# Side-chain swaps in a minibinder against leucine-responsive regulatory protein

The target was the bacterial leucine-responsive regulatory protein: MAMDALDRNLLADLAADGRISYAELGRKYGLTRVGIKARVEKLRDEGIIERFTVVINPEKIGKNVSAFFEIDVEPFSLDQLAEELSQEDVVENLYLMTGASTLHMHALLEDMGHLERFVLDRIYSKRGIIRVRTHVILRRYKSRRGGARL

The starting binder was a 72-residue miniprotein: MKKYDFDDFRFAFSLFKKIYYFFLKKDSLKSLSFTYDIDEDGNLTNPEIDADLPPEEEERFSRLLSLFLRRR

A model of the two together, with the target as the first chain:
């Protein structure tokens, strides 16, 4: 919450290139490497930077099918279903939407056969599901797989 | 309301897969979804495939789904 203009600039640079060195950032902003490190550590300690990670190209690791699910659930079953689904490795995102008791879920799968097995083994067998709508994502125009950007 | 089992689901899903692979290469598919309800006894009901297909292909795949639904 107490971010200044420099903190915002550091976040933008790190979000664009998480491997940019603190020395390079220091040169860019007129600070020492140690000064930059202290600011980045503060942003991490405050939880503004949640984690450093890599963005993986799913097609290059054999994840060729992306599916979006709309799952209508009986309200009593909602918390248990959400917990169970959130533990599935293929699930990228899981949200409860306002309004009806509907979970919105994105999954990355190897192919349509994998999607079929997931639906049969992990979704169709669950109690408390009223309706499942599965949309296959045909084209990705934009994806912020690396989190928020400023 | 007609109730369906695992074999019926697999047949409907196989049609869903065929639409995906056939039309993905043609870049003519604008949407593809598969919807079903699950009743209190665990039965699949109301299976539906929605796809934005060329008109001639839409009728063909609709007939295939209709034939599947009549086998029960």
């Amino acid at each position: 919450m107490a971010m200044d203009a420099l903190d915002r600039n550091l976040l933008a640079d790190l979000a664009a290139d998480g491997r940019i060195s603190y020395a390079e950032l220091g040169r860019k902003y007129g600070l020492t490497r140690v000064g930059i490190k202290a600011r980045v550590e503060k942003l991490r300690d405050e939880g503004i930077i949640e984690r450093f990670t890599v963005v993986i190209n799913p097609e290059k690791i054999g994840k060729n099918v992306s599916a979006f699910f709309e799952i209508d659930v009986e309200p009593f079953s909602l918390d248990q279903l959400a917990e169970e689904l959130s533990q599935e490795d293929v699930v990228e995102n899981l949200y409860l939407m306002t309004g009806a008791s509907t979970l919105h879920m994105h999954a990355l799968l190897e192919d349509m056969g994998h999607l079929e097995r997931f639906v049969l083994d992990r979704i169709y067998s669950k109690r408390g599901i009223i309706r499942v709508r599965t949309h296959v994502i045909l084209r990705r125009y934009k994806s912020r797989r690396g989190g928020a950007r400023l | 309301m007609k109730k369906y089992d695992f074999d019926d689901f697999r047949f409907a899903f196989s049609l869903f897969k065929k639409i995906y692979y056939f039309f993905l290469k043609k870049d003519s598919l604008k949407s593809l979804s598969f919807t079903y309800d699950i009743d209190e006894d665990g039965n699949l009901t109301n299976p539906e495939i929605d796809a934005d297909l060329p008109p001639e292909e839409e009728e063909r795949f609709s007939r295939l789904l209709s034939l599947f639904l009549r086998r029960r």

All structures and binding outcomes described here were predicted by computation, and none rests on a measured affinity.

## The first helix and the paired strand

The first mutant, K17A+L24I, altered the binder's first helix, where Lys17 lay against target Met112 and formed a salt bridge with Glu116, and Leu24 grazed target Leu138. The pair was predicted to be neutral. Ala17 kept the methionine contact and Ile24 remained peripheral, suggesting that the lost salt bridge contributed little.

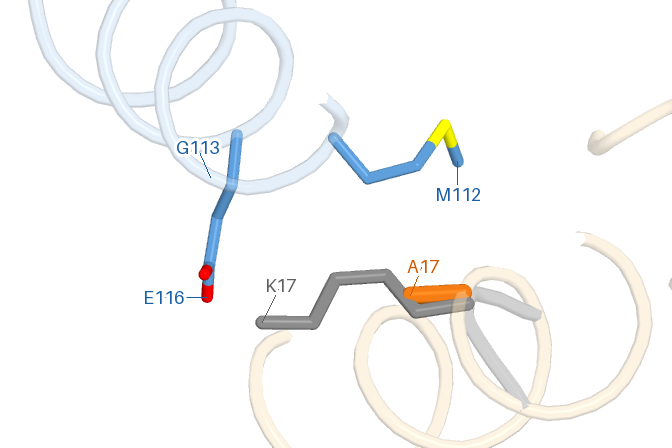
K17A, with the old side chain in gray, the new one in orange, and target Met112, Gly113 and Glu116 in blue. Dashes in these pictures mark polar contacts in a single prediction; some don't hold up in repeat predictions, and the text doesn't count them.

D27Y+L32K replaced Asp27, a loop residue salt-bridged to target Arg139, and Leu32, a strand residue whose backbone hydrogen-bonded to target Val136. The prediction was strongly deleterious, and no reliable complex emerged. Either the loss of the ion pair or a new charge beside a hydrophobic valine could have been responsible.

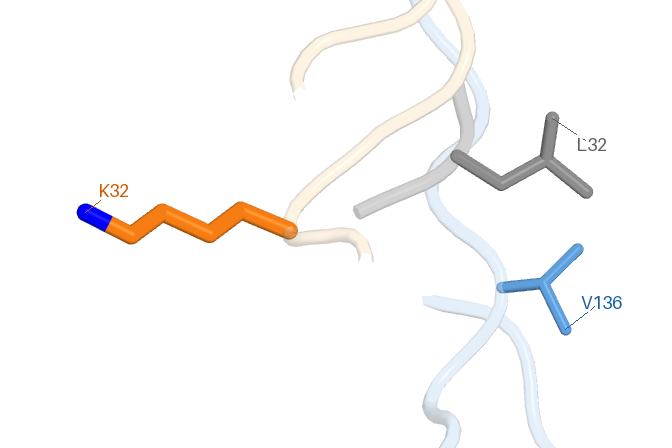
L32K beside target Val136, with the mutant overlaid on the parent's pose.

In F6H+S33T, the swaps fell on Phe6, which rested on target Leu120 and Tyr124, and Ser33, which touched target His135. Their computed effect was neutral. His6 only brushed target Leu120, while Thr33 added a hydrogen bond to target His135 and binder Thr35 lost one to target Arg133. Gains and losses may have offset each other.

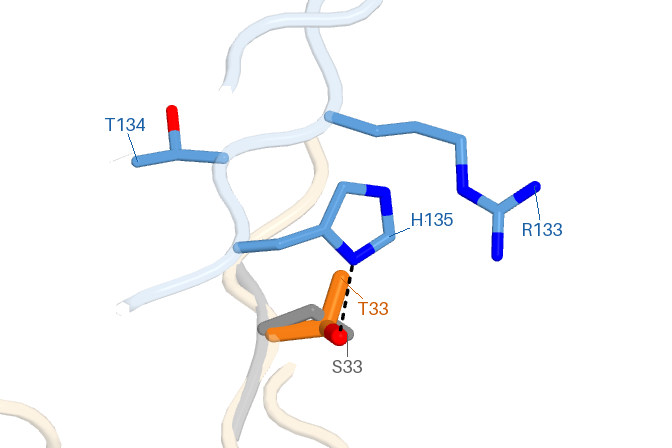
S33T opposite target Arg133, Thr134 and His135.

F13L+I38V shortened two hydrophobic side chains. Phe13 had contacted target Leu115 and Glu116, while Ile38 had met target Tyr124 and Ile129 and bonded to the backbone of Ile130. This mutant was predicted to be beneficial and became the parent sequence for subsequent swaps. Leu13 settled against target Glu116, Val119 and Leu120, Val38 gave up the tyrosine contact, and binder Tyr36 reached target Ile123, although some contacts elsewhere disappeared. Leucine may have fitted the target helix better than a rigid ring, but neither swap was tested alone.

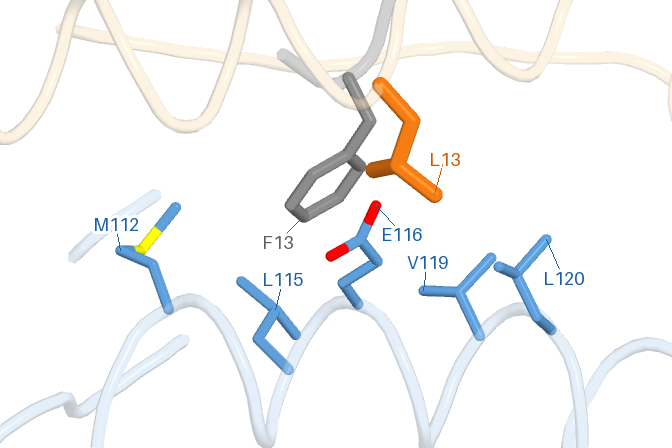
F13L among target Met112, Leu115, Glu116, Val119 and Leu120.

F9R+L32G exchanged Phe9, which covered target Val119 and Leu120, and Leu32, the backbone partner of target Val136. Modelling rated it severely deleterious and could not place the binder with confidence. Arginine probably suited the nonpolar patch poorly, and flexible glycine may have loosened the strand.

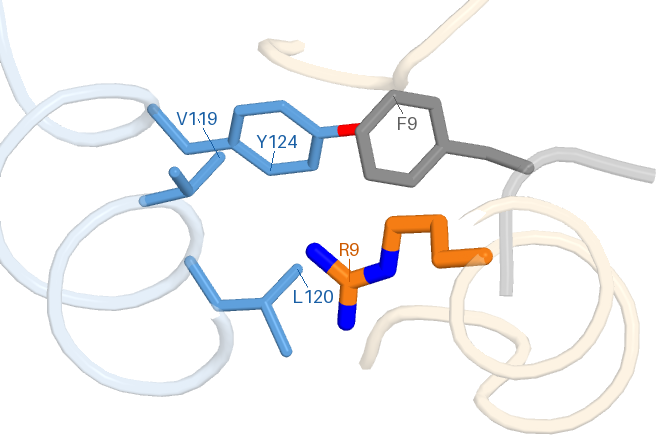
F9R near target Val119, Leu120 and Tyr124.

## The strand surface and the interface rim

Before T35V+D37F, Thr35 lay against target Arg131 and Arg133, and Asp37 formed a salt bridge with the former. Making both nonpolar was predicted to be strongly deleterious. The new residues still touched the same arginines, but the salt bridge vanished, as did the backbone bond between binder Leu32 and target Val136. This positively charged surface plausibly preferred polar or acidic partners.

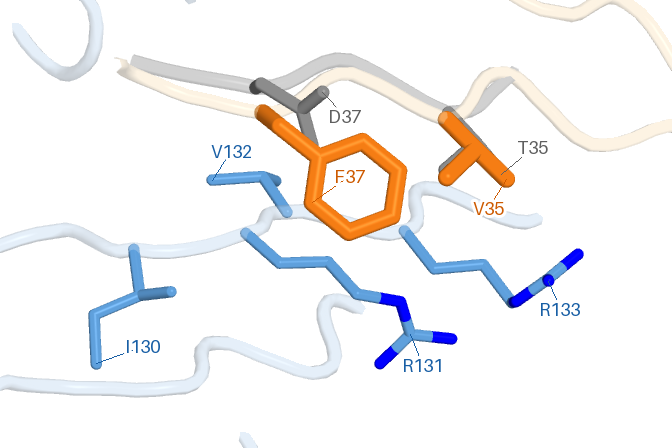
T35V+D37F across from target Ile130, Arg131, Val132 and Arg133.

L24Y+L69E changed one leucine in each binder helix, neither in sustained contact with the target. The combination was beneficial in the prediction and was carried forward. Tyr24 reached target Leu138, whereas Glu69 made no lasting contact. The larger ring may have extended the interface, though an indirect contribution from glutamate could not be excluded.

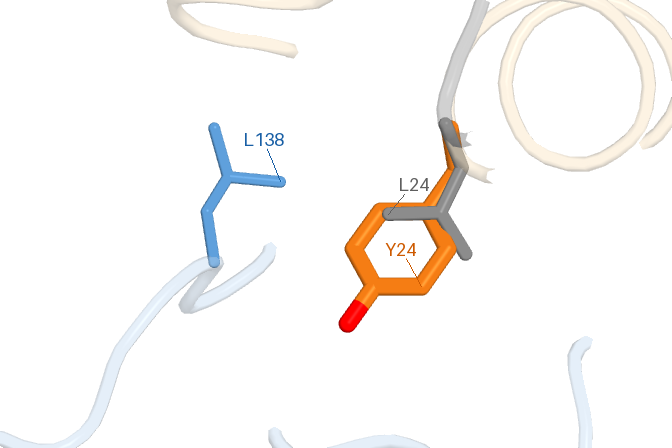
L24Y next to target Leu138.

In the new parent sequence, Arg10 leaned on target Leu120 and Ser33 hydrogen-bonded to target His135. Swapping them in R10I+S33G was predicted to be highly deleterious. Ile10 preserved its contact, but Gly33 merely skimmed target Thr134 and His135, and binder Leu13, Phe16 and Leu32 each lost some packing. Since threonine had been tolerated at position 33, glycine's missing hydroxyl and poor strand propensity offered a likely explanation.

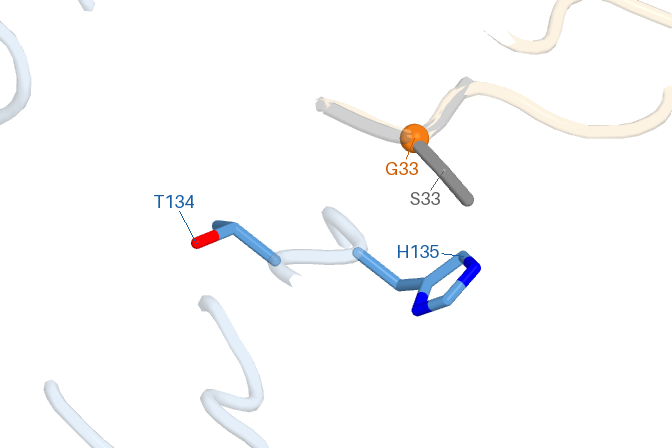
S33G alongside target Thr134 and His135.

## The hydrophobic centre

L13F+L32Y put aromatic rings in place of Leu13, which touched target Glu116, Val119 and Leu120, and Leu32, which both packed against and bonded to target Val136. A strongly deleterious effect was predicted. Phe13 traded target Leu120 for Leu115, and Tyr32 contacted target Val136 and Leu138 but lost the backbone bond. Added bulk may have disturbed the strand pairing.

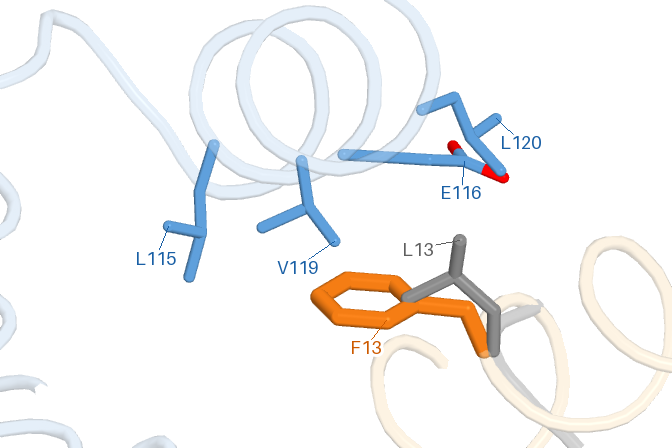
L13F facing target Leu115, Glu116, Val119 and Leu120.

R10Y+Y36K replaced Arg10, adjacent to target Leu120, and Tyr36, which nestled among target Val119, Ile123 and Val132 and paired with the backbone of the last. The mutant was computed to be severely deleterious, with no dependable binding arrangement. Burying lysine among aliphatic residues seemed the likelier cause, although the swap at position 10 may have contributed.

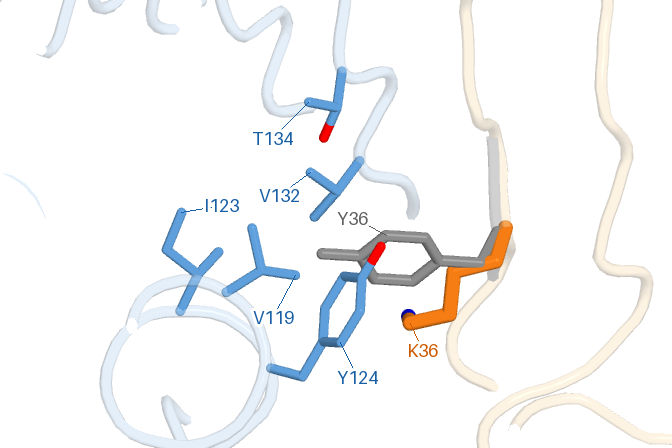
Y36K amid target Val119, Ile123, Tyr124, Val132 and Thr134.

L32A+F34L reduced two strand residues: Leu32, in side-chain and backbone contact with target Val136, and Phe34, backbone-bonded to target Thr134. The predicted result was markedly deleterious. Leu34 retained its bond, but Ala32 scarcely reached the target strand, and binder Ser33 lost its hydrogen bond to target His135. The pairing may have depended on adequate hydrophobic bulk behind it.

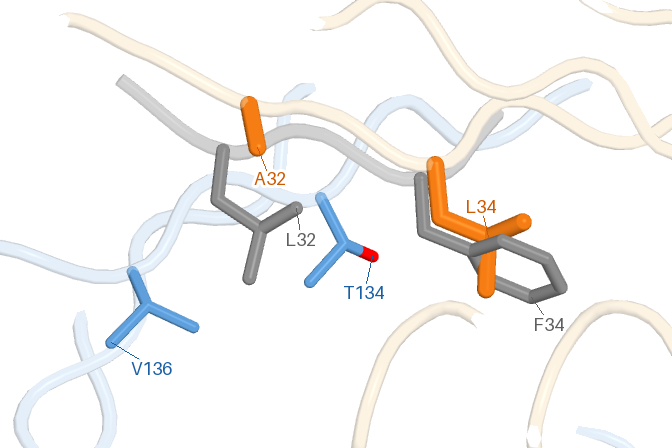
L32A+F34L with target Thr134 and Val136.

L13K+S31K introduced lysines at Leu13, seated on target Glu116, Val119 and Leu120, and at Ser31, which only grazed target Leu138. It was predicted to be strongly deleterious, and the binder's position became uncertain. Despite the nearby glutamate, the surroundings of position 13 were probably too hydrophobic for a charge.

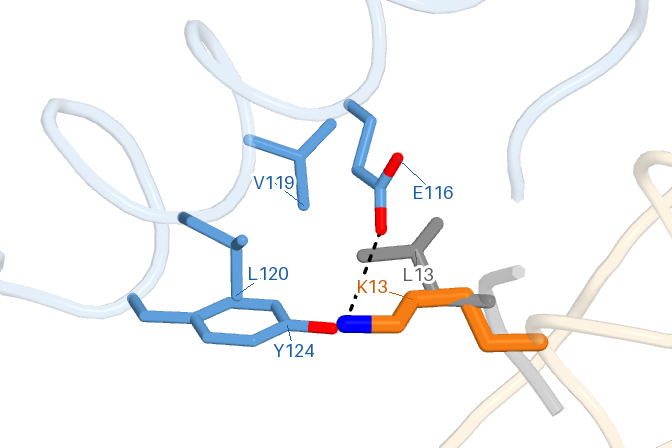
L13K near target Glu116, Val119, Leu120 and Tyr124.

R10I+Y20V altered Arg10, on target Leu120, and Tyr20, which spanned target Val65, Met112 and Val136. Here the modelled effect was highly deleterious. Ile10 held its contact, but Val20 fell short of target Val65, and binder Leu13 lost target Val119 and Leu120. Both incoming residues were β-branched and may have strained the helix. Because R10I had also accompanied S33G, it remained a possible cause of both declines.

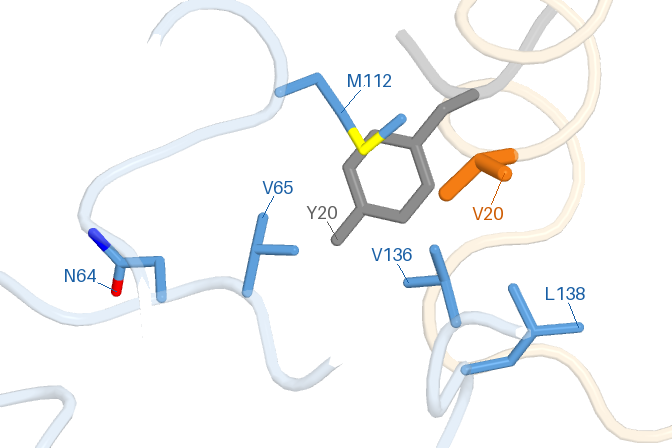
Y20V with target Val65, Met112, Val136 and Leu138.

F16L+F34L removed two rings: Phe16 had touched target Met112, Leu115 and Val136, and Phe34 had paired through its backbone with target Thr134. The mutant was predicted to be deleterious. Leu16 kept only the methionine contact, while Leu34 maintained the backbone bond. Smaller side chains may have left the space between helix and strand underfilled.

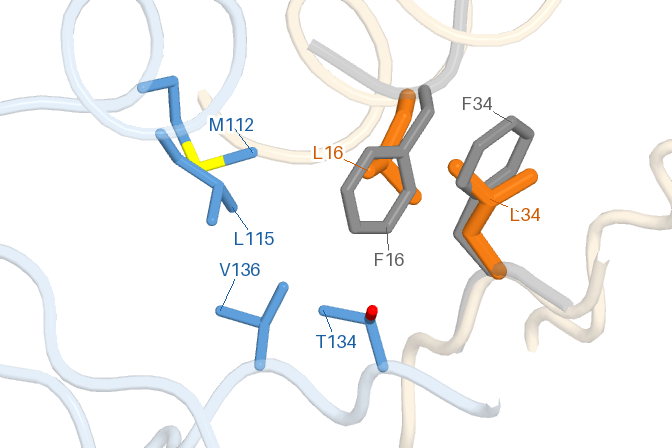
F16L+F34L beside target Met112, Leu115, Thr134 and Val136.

## The patch around target Leu120 and Tyr124

F9L+R60A changed Phe9, lying on target Val119 and Leu120, and Arg60, a second-helix residue without persistent target contact. Predicted to be beneficial, it became the parent sequence. Leu9 and binder Phe6 now both engaged target Leu120 and Tyr124, although binder Phe16, Tyr20 and Leu32 shed some packing. Ala60 stayed out of the interface. The smaller residue at position 9 may have let the helix sit closer to this patch, though its effect was not isolated.

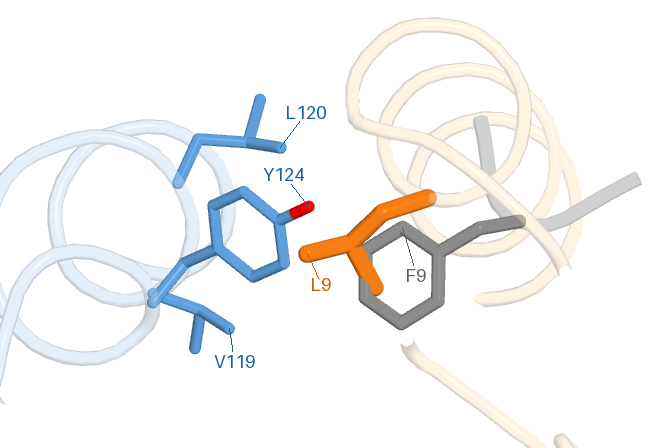
F9L against target Val119, Leu120 and Tyr124.

F6R+F16M replaced Phe6, on target Leu120 and Tyr124, and Phe16, on target Met112 and Val136. The prediction was neutral, and the parent sequence was retained. Arg6 preserved the packing and added a salt bridge to target Asp121, whereas Met16 lost the valine contact. The new ion pair may have compensated for that loss.

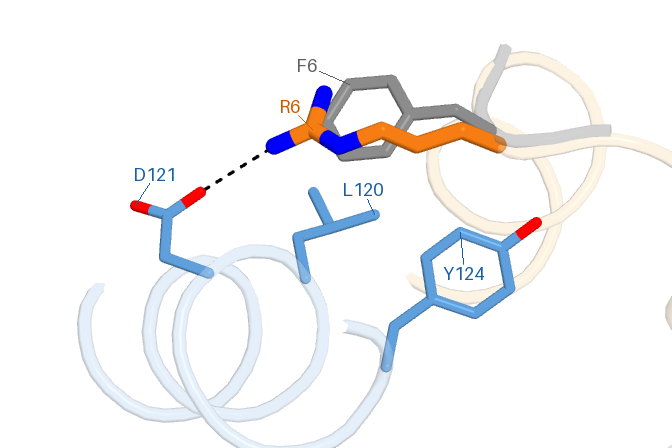
F6R with target Leu120, Asp121 and Tyr124.

L9F+Y36F restored a ring in place of Leu9, which touched target Leu120 and Tyr124, and removed the hydroxyl of Tyr36, the partner of target Val132. Together the swaps were predicted to be deleterious. Phe9 exchanged target Tyr124 for Val119, while Phe36 kept its contacts and also reached that valine. This was consistent with a preference for leucine at position 9, though the hydroxyl may also have mattered.

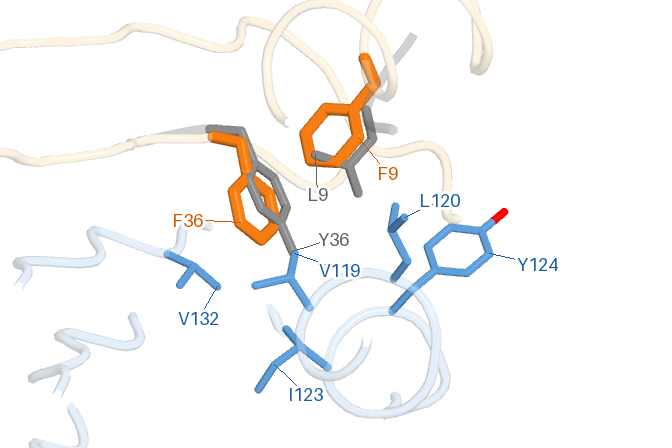
L9F+Y36F among target Val119, Leu120, Ile123, Tyr124 and Val132.

## The interface as a whole

The best design carried F9L+F13L+L24Y+I38V+R60A+L69E and was predicted to be far better than the starting binder, with a confidently modelled interface. Its sequence was: MKKYDFDDLRFALSLFKKIYYFFYKKDSLKSLSFTYDVDEDGNLTNPEIDADLPPEEEEAFSRLLSLFERRR

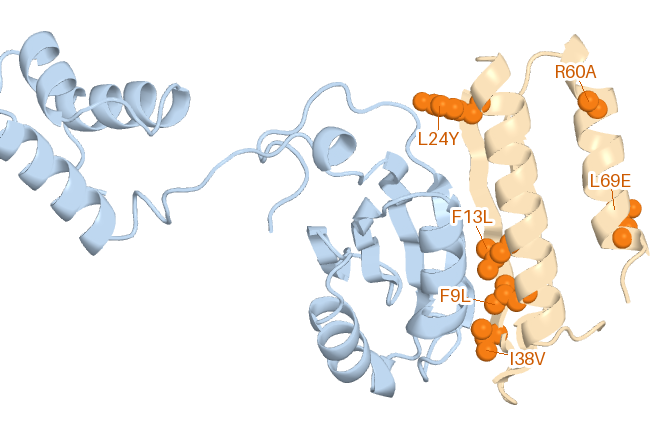
The final complex, with the target in pale blue, the binder in pale orange and side chains differing from the start as orange spheres.

The predictions favored a binder strand paired with the target's own, through backbone bonds from binder positions 32, 34, 36 and 38 to target Val136, Thr134, Val132 and Ile130, respectively. The preferred side chains were leucine at 32, aromatics at 34 and 36, and valine at 38. Between them, serine or threonine at 33, threonine at 35 and aspartate at 37 suited target His135, Arg133 and Arg131, while binder Asp27 met target Arg139.

On the binder helix, the models favored leucines at 9 and 13 against the hydrophobic patch around target Leu120, and large side chains at 16 and 20 near target Met112. Tyrosine at 24 accompanied a gain, although its contact did not persist in the final model, and positions 6 and 17 appeared tolerant. Because swaps always came in pairs, individual assignments remained inferences, but the predictions argued against positive charges at 9, 13, 32 and 36, glycine in the strand, nonpolar residues facing the target's arginines, and β-branched residues at 10 and 20.